# A nanobody against a bacterial Hpt domain

How does a binder grip a surface that is part hydrophobic, part charged and part exposed backbone? This site on a bacterial Hpt domain protein presents all three, where helices meet a short strand. Nonpolar groups gain from burial, but polar groups that give up their water need new partners.

Target sequence: MSEAVVEQIDSSLAELMDRFFSNFAKDLVKMQVVLETRDYENLSRLGHTVKGTGYGYGFRGLGDLGSKLEKAAKDADQKSCQQLINKIEWYLANVHVEFVNE

Starting nanobody: QVQLQQSGGGLVQAGGSLRLSCAASGRTSSIYKTGWFRQAPGKEREFVGGIRVNAGITTYADSVRGRFTISRDDAKATVYLQMNSLKPEDTAVYYCATSTSFKSLGSFTADDIWGQGTQVTVSS

Predicted structure:
């Protein structure tokens, strides 16, 4: 994924975007900590939260990554979990938010 | 209504370190991202790295990853570029820019607010 990811987000959510990014930055730190301690149950719950919040805001790419992290954590697949956490970090830096009225 | 003041450049030997500062004043609460760019003589301006200011999410160009670090001081509304393991190829005028947009960290336009530029020269 070398290109920016464009997400079309309801303009009513514009005031929440700064908080959205700040909250997920905190979740990234938690994900990394729980992976390092091999706490796959908590990592699966974090993946589930990323999935639900991502889809709920309309960040489809983030929702997809959260779903994959939840599954990889249930399988205790450390390599996949680390790669997915890295992809979530990349996504949050490189997502291109476009506001729409729909 | 936002002004940027850059500082911290200069001459340094290869392998050395410098820290650049990008201090914002005015209505700074609407700044959502800050980016660093550089331009060597005869070359196009290139992205160095950026930060989502309040979230602390950063990204870096591949040429500087692992050597440069972006941080912030919320109390001073200032973003820093810590440059370690400097190479002669890092010689350039460095610019910071701020934006009110939620586009990607490398996405800045001429209509965003740009600092005045700071010369960094790395000698062998």
């Amino acid at each position: 994924m070398s290109e920016a990811v464009v997400e079309q987000i309801d303009s009513s959510l514009a005031e929440l975007m700064d908080r959205f990014f700040s909250n997920f930055a905190k979740d990234l730190v938690k994900m990394q900590v729980v992976l390092e301690t091999r706490d796959y149950e908590n990592l699966s719950r974090l993946g589930h939260t990323v999935k639900g919040t991502g889809y709920g805001y309309g960040f489809r790419g983030l929702g997809d990554l959260g779903s994959k992290l939840e599954k990889a954590a249930k399988d205790a697949d450390q390599k996949s979990c680390q790669q997915l956490i890295n992809k979530i970090e990349w996504y949050l830096a490189n997502v291109h938010v476009e506001f729409v009225n729909e | 209504q936002v002004q940027l003041q850059q500082s911290g450049g200069g001459l340094v030997q290869a392998g050395g370190s410098l820290r650049l500062s990008c201090a914002a004043s005015g209505r700074t609460s609407s700044i959502y991202k800050t980016g660093w760019f550089r331009q060597a003589p005869g070359k196009e301006r290139e992205f160095v790295g950026g930060i989502r200011v309040n979230a602390g999410i950063t990204t870096y160009a591949d040429s500087v990853r692992g050597r440069f670090t972006i941080s912030r001081d919320d109390a001073k509304a200032t973003v820093y570029l810590q440059m370690n393991s400097l190479k002669p190829e890092d010689t350039a005028v460095y610019y910071c820019a701020t934006s009110t947009s939620f586009k990607s960290l490398g996405s800045f336009t001429a209509d965003d607010i740009w600092g005045q530029g700071t010369q960094v020269t790395v000698s062998s």

Residues are numbered sequentially along each chain, not by an antibody scheme. All structures and binding effects described here are computed, not measured. Each trial is compared with the baseline, the best design so far.

## CDR2 and CDR3 at the end of the target helix

Trial 1 makes the swap R52L in CDR2. The binder's Arg52 lies against target Phe21 and hydrogen-bonds to the backbone of target Leu92, Ala93 and Val95. The swap is predicted to be severely damaging, and no reliable binding arrangement emerges. Arginine can donate hydrogen bonds to several carbonyls at once, a role that leucine presumably leaves unfilled.

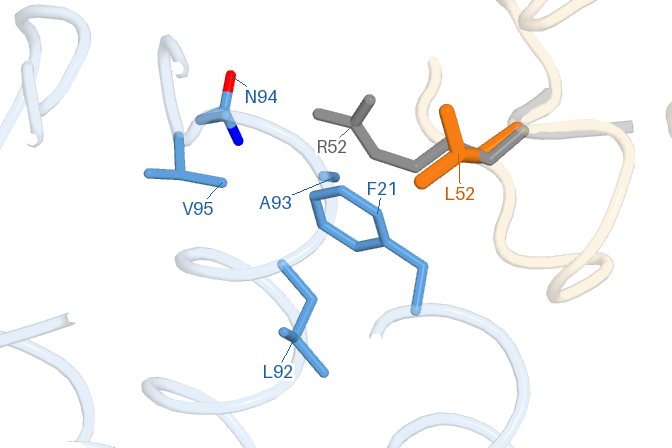
R52L overlaid on the baseline pose near target Phe21 and Leu92 to Val95, with the old side chain gray, the new one orange and target residues blue. In every panel, a dashed line is a polar contact in that particular model; the text goes by what most predictions agree on, which may be fewer bonds.

Trial 2 combines A55L and S104N. Binder Ala55 touches target Phe21 and Ser22, while Ser104, in CDR3, rests on target Asn94 and makes backbone hydrogen bonds with Val95 and His96. The modelled interface deteriorates sharply, leaving no dependable pose. Both replacements are larger and may cause crowding, but their effects cannot be separated.

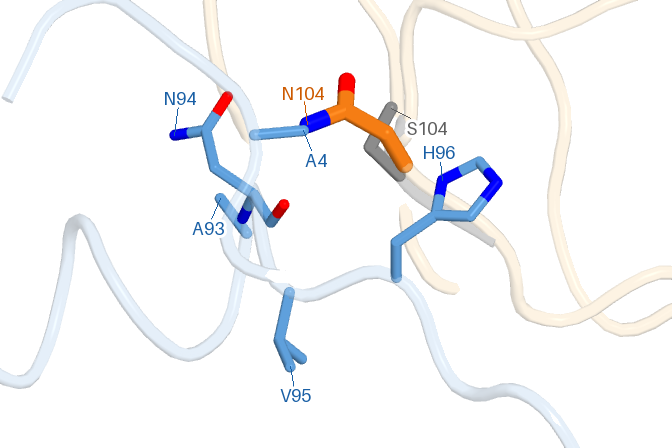
S104N overlaid on the baseline pose beside target Ala93 to His96.

Trial 3 introduces T58F, where the binder's threonine only grazes target Ala93. This is predicted to impair binding. The nanobody docks differently, and the phenylalanine finds no consistent partner. So marginal an original contact does not explain the change.

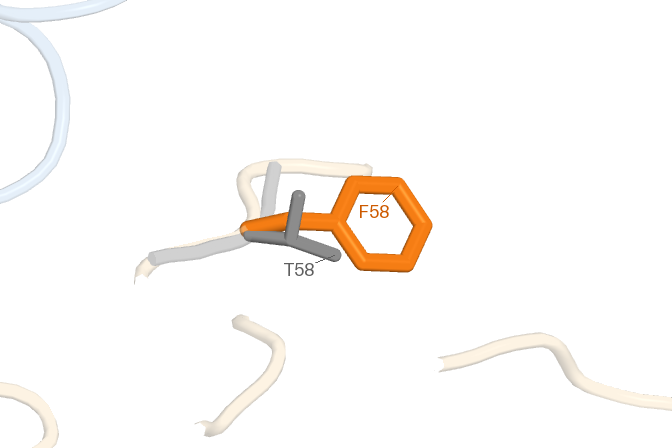
T58F, with the earlier binder overlaid on the new pose.

Trial 4 tests L105Y. Binder Leu105 sits against target Ala93, and their backbones share a hydrogen bond. The swap is expected to reduce affinity greatly. No convincing complex forms in the model, perhaps because tyrosine cannot reproduce leucine's fit.

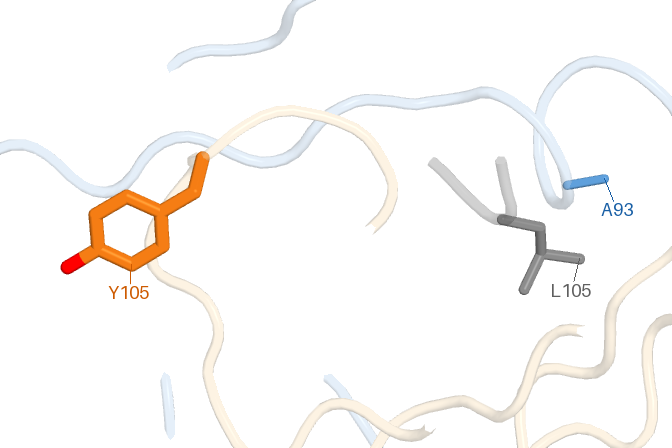
L105Y overlaid on the baseline pose next to target Ala93.

## CDR3 along the target strand

Trial 5 applies S104Y alone, replacing the binder serine that lies along target Asn94, Val95 and His96. Predicted binding is badly impaired, with no trustworthy pose. Backbone hydrogen bonds require the chains to approach closely, and a large ring probably gets in the way.

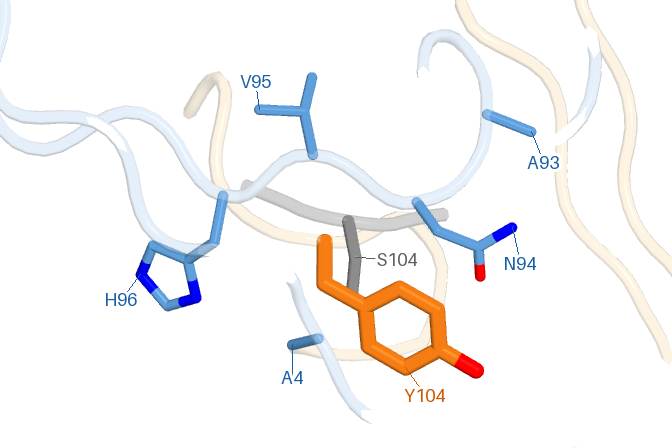
S104Y beside target Ala93 to His96.

Trial 6 makes K103Q, at a binder lysine that both touches and hydrogen-bonds to target His96. The modelled interface deteriorates. Glutamine keeps both interactions, yet hydrogen bonds disappear from binder Arg52 to target Val95, from Phe102 to target Val97 and from Ser104 to target His96. The loop may sit less well along the strand, although the local contacts do not show why.

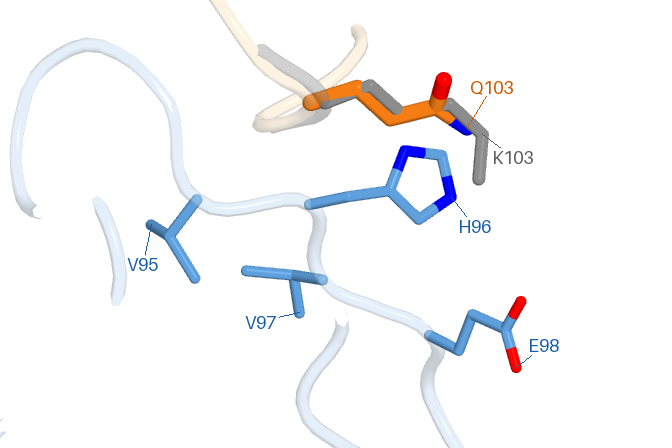
K103Q near target Val95 to Glu98.

## CDR1 and the acidic side of the helix

Trial 7 brings Y32R to CDR1, where the binder's tyrosine leans on target Asp18. The swap is predicted to be advantageous. Arginine preserves the contact and adds a salt bridge, so charge pairing is the likely source of the gain. Y32R enters the baseline.

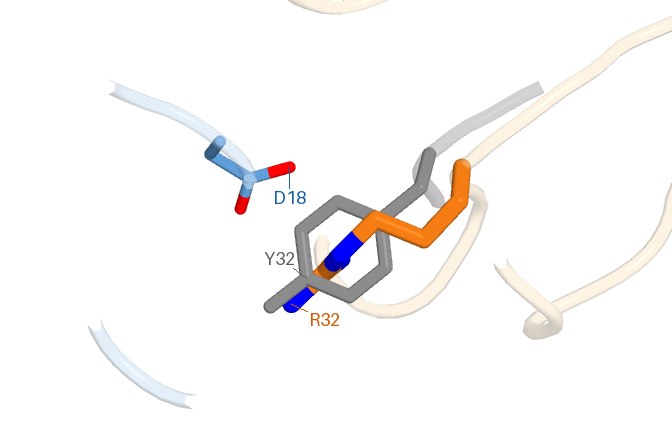
Y32R beside target Asp18.

## The CDR3 backbone and its anchoring

Trial 8 tries L105P, replacing the binder leucine that packs and pairs backbones with target Ala93. This is predicted to impair binding severely. Proline still touches Ala93, but the backbone bond is gone. Binder Ser104 loses its backbone bonds with target Val95 and His96, and Arg52 its bond to Ala93; a new one from binder Thr59 to target Asn94 does not compensate. Proline's rigidity and missing amide hydrogen may contribute, though tyrosine's result suggests a broader problem of fit.

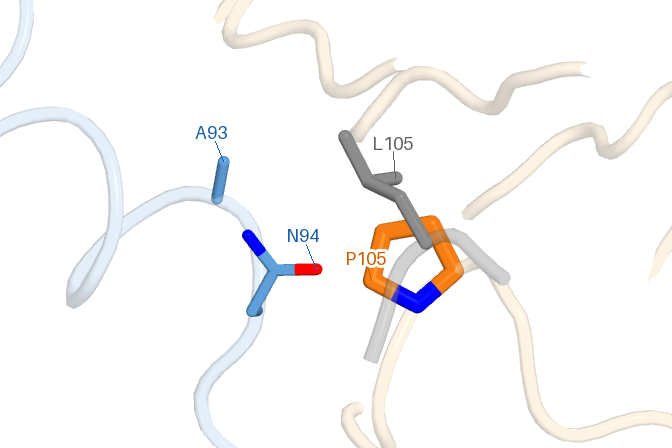
L105P near target Ala93 and Asn94.

Trial 9 makes S104L. In this baseline, binder Ser104 has its earlier contacts with target Asn94, Val95 and His96, plus a further hydrogen bond to His96. Affinity is expected to fall steeply. The pose shifts, placing the leucine against target Asp18 and Ser22. Binder Ile57 leaves target Phe21 and Ala25, and Arg52 loses its bond to Ala93. As with tyrosine, the side chain seems too large for its original place.

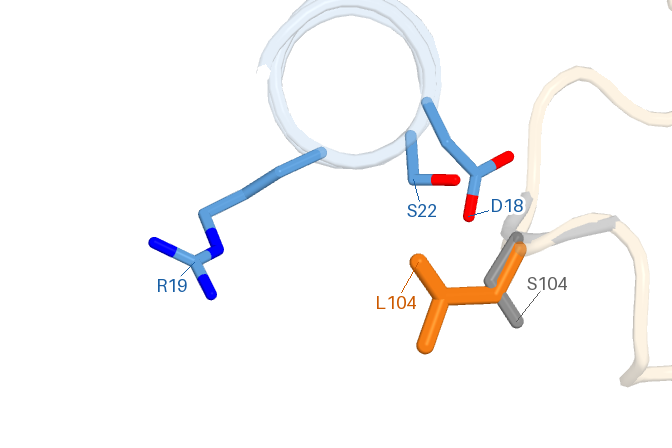
S104L near target Asp18, Arg19 and Ser22, with the earlier binder overlaid on the new pose.

Trial 10 tests L105M, again at the binder residue paired with target Ala93. The modelled interface deteriorates markedly. Methionine touches Ala93, but the backbone bonds of binder positions 104 and 105 are lost, as is the packing of Ile57 on target Phe21. Hydrophobicity alone appears insufficient: leucine's branched shape may help position the loop.

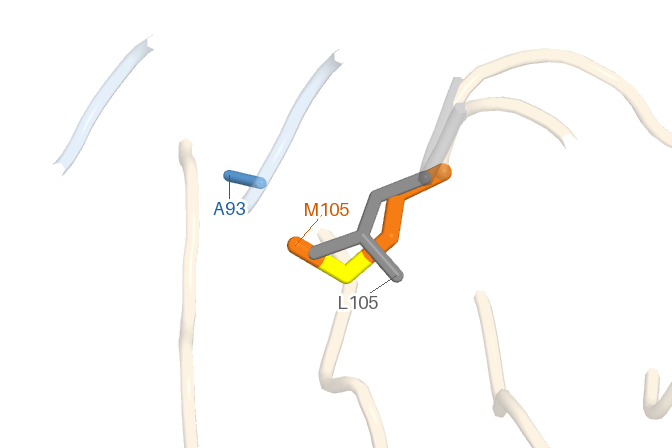
L105M next to target Ala93.

Trial 11 introduces F102G. Binder Phe102 contacts target Met17, Asp18, Phe21, Val97 and Phe99, and pairs its backbone with Val97. The swap is predicted to be highly damaging, and the model settles on no credible pose. Glycine removes the ring that spans helix and strand, probably costing both hydrophobic burial and loop rigidity.

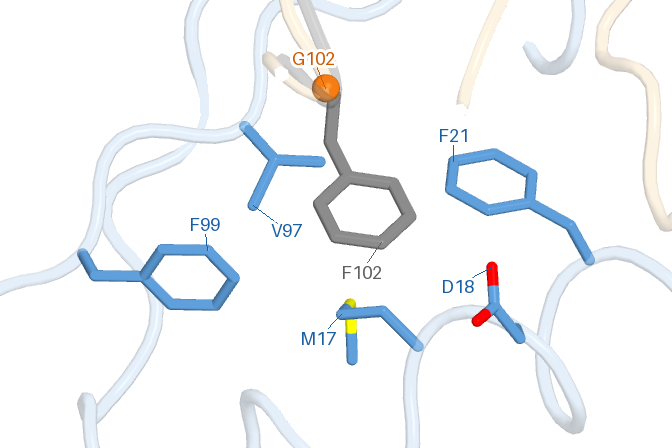
F102G overlaid on the baseline pose among target Met17, Asp18, Phe21, Val97 and Phe99.

Trial 12 pairs S104G with S107H. Binder Ser104 lies along target Asn94 to His96, while Ser107 only brushes His96. Together the swaps are predicted to improve binding. Gly104 keeps the backbone bonds with Val95 and His96, although the Asn94 contact and the extra bond to His96 disappear. Binder His107 now packs against target His96. Glycine may ease the close approach and histidine may add contact area, but neither can be credited alone. Both join the baseline.

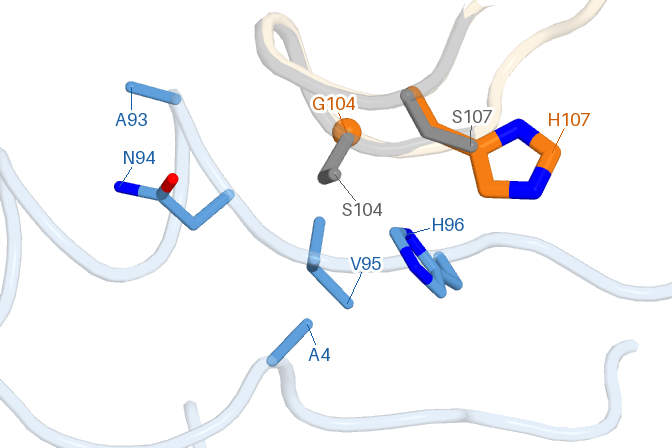
S104G and S107H near target Ala93 to His96.

Trial 13 repeats F102G on this updated baseline, where the binder's ring still touches target Met17, Asp18, Phe21, Val97 and Phe99. A large reduction in affinity is again expected, with no reliable pose. The newly adopted swaps apparently cannot replace that packing.

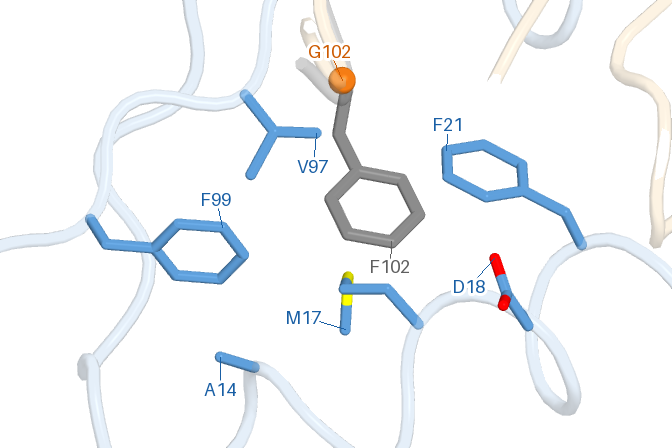
F102G among target Ala14, Met17, Asp18, Phe21, Val97 and Phe99.

## CDR2 beside Asp18 and Phe21

Trial 14 makes N54F, at a binder asparagine that touches and hydrogen-bonds to target Asp18. The swap is predicted to be tolerated, with essentially no change. Phenylalanine keeps the contact without the hydrogen bond. That bond may be worth little, or the ring's packing may offset its loss. The baseline retains Asn54.

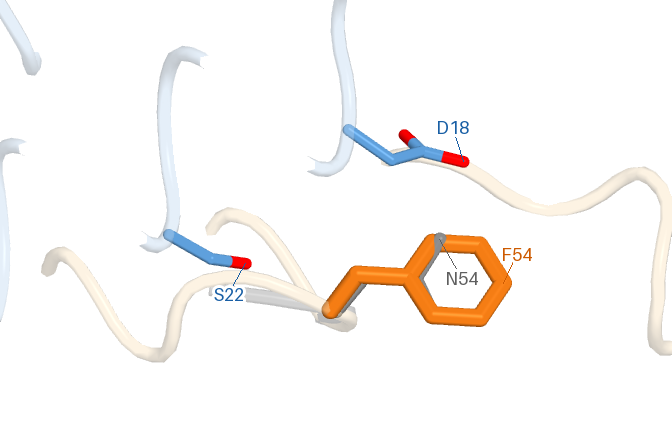
N54F near target Asp18 and Ser22.

Trial 15 tests R52A, shortening the binder side chain that rests on target Phe21 and reaches the backbone of Leu92, Ala93 and Val95. The modelled interface deteriorates drastically, and no dependable arrangement is found. Alanine, like leucine, lacks side-chain hydrogen-bond donors, which supports the idea that these bonds help hold the complex together.

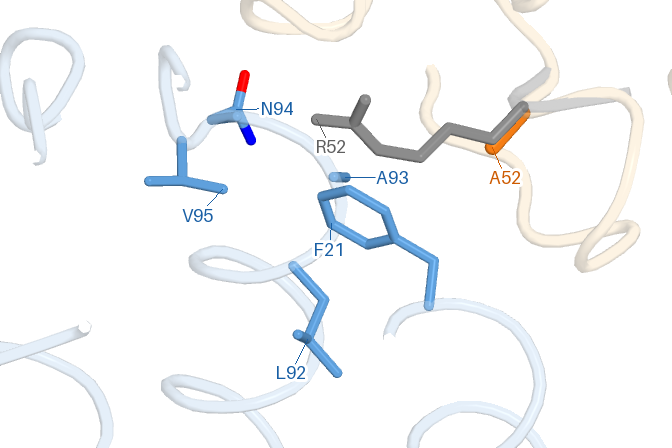
R52A overlaid on the baseline pose near target Phe21 and Leu92 to Val95.

## CDR3 side chains over the strand and helices

Trial 16 introduces K103Y. In the current baseline, the binder's lysine simply packs against target His96. The swap is expected to enhance affinity. Tyrosine contacts both His96 and Val97 and hydrogen-bonds to target Glu98. Its ring and hydroxyl plausibly cover more of the strand than lysine or glutamine does. K103Y is carried forward.

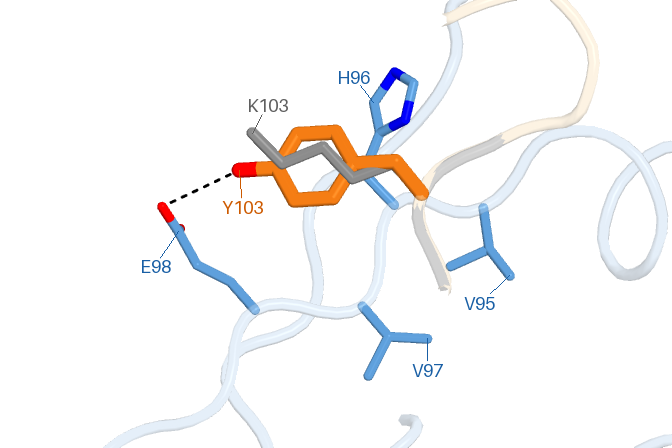
K103Y beside target Val95 to Glu98.

Trial 17 combines F102N and L105F. Binder Phe102 occupies the target patch around Met17, Phe21, Val97 and Phe99, while Leu105 packs and pairs with target Ala93. The combination is predicted to be very damaging, yielding no credible pose. Asparagine puts a polar group on a largely nonpolar surface, and phenylalanine alters a shape that earlier trials suggest is important. Either or both could be responsible.

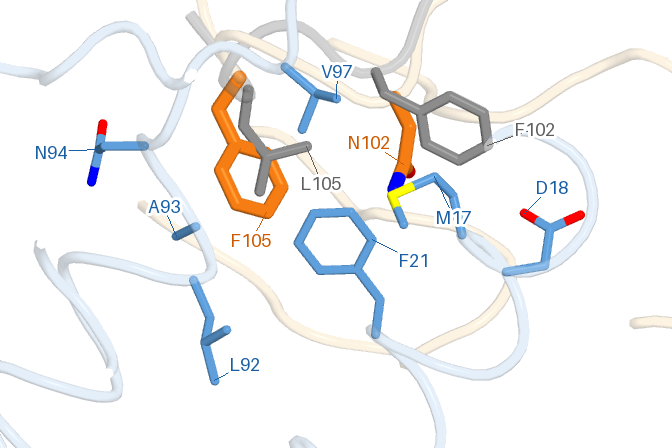
F102N and L105F overlaid on the baseline pose near target Met17, Phe21, Ala93 and Val97.

## What this target asks of a binder

The best design is that of trial 16, carrying Y32R, K103Y, S104G and S107H. It is predicted to bind far better than the starting nanobody, and its interface is modelled with confidence.

Final sequence: QVQLQQSGGGLVQAGGSLRLSCAASGRTSSIRKTGWFRQAPGKEREFVGGIRVNAGITTYADSVRGRFTISRDDAKATVYLQMNSLKPEDTAVYYCATSTSFYGLGHFTADDIWGQGTQVTVSS

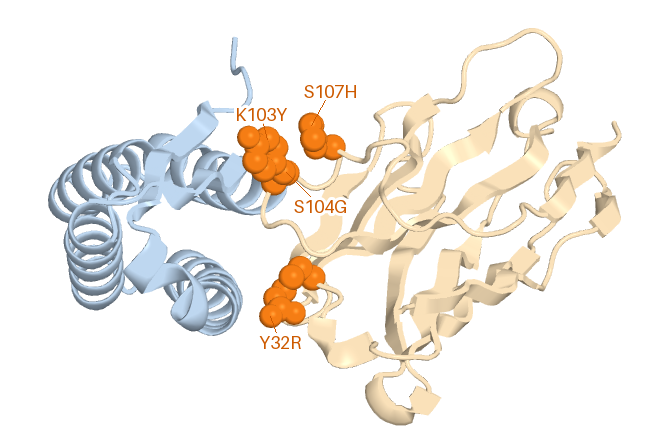
The final complex, with the target pale blue, the binder pale orange and side chains that differ from the start as orange spheres.

The predictions favor a binder built around three features. Phe102 supplies an aromatic ring for the target's Met17, Phe21, Val97 and Phe99. Arg52 supplies hydrogen-bond donors for the target backbone at Leu92, Ala93 and Val95. CDR3 pairs its backbone with the target between Ala93 and Val97, and does best with a very small residue at 104 and leucine at 105.

Around this core, they favor arginine at binder position 32 to pair with target Asp18, and tyrosine at 103 to cover the strand and reach Glu98. Histidine at 107, against target His96, is supported only together with Gly104. Binder position 54 accepts either asparagine or phenylalanine.

The predictions argue against removing the ring at 102 or the donors at 52, adding bulk at 104, or replacing Leu105, even with methionine. Glutamine at 103 and phenylalanine at 58 are also disfavored, though less strongly.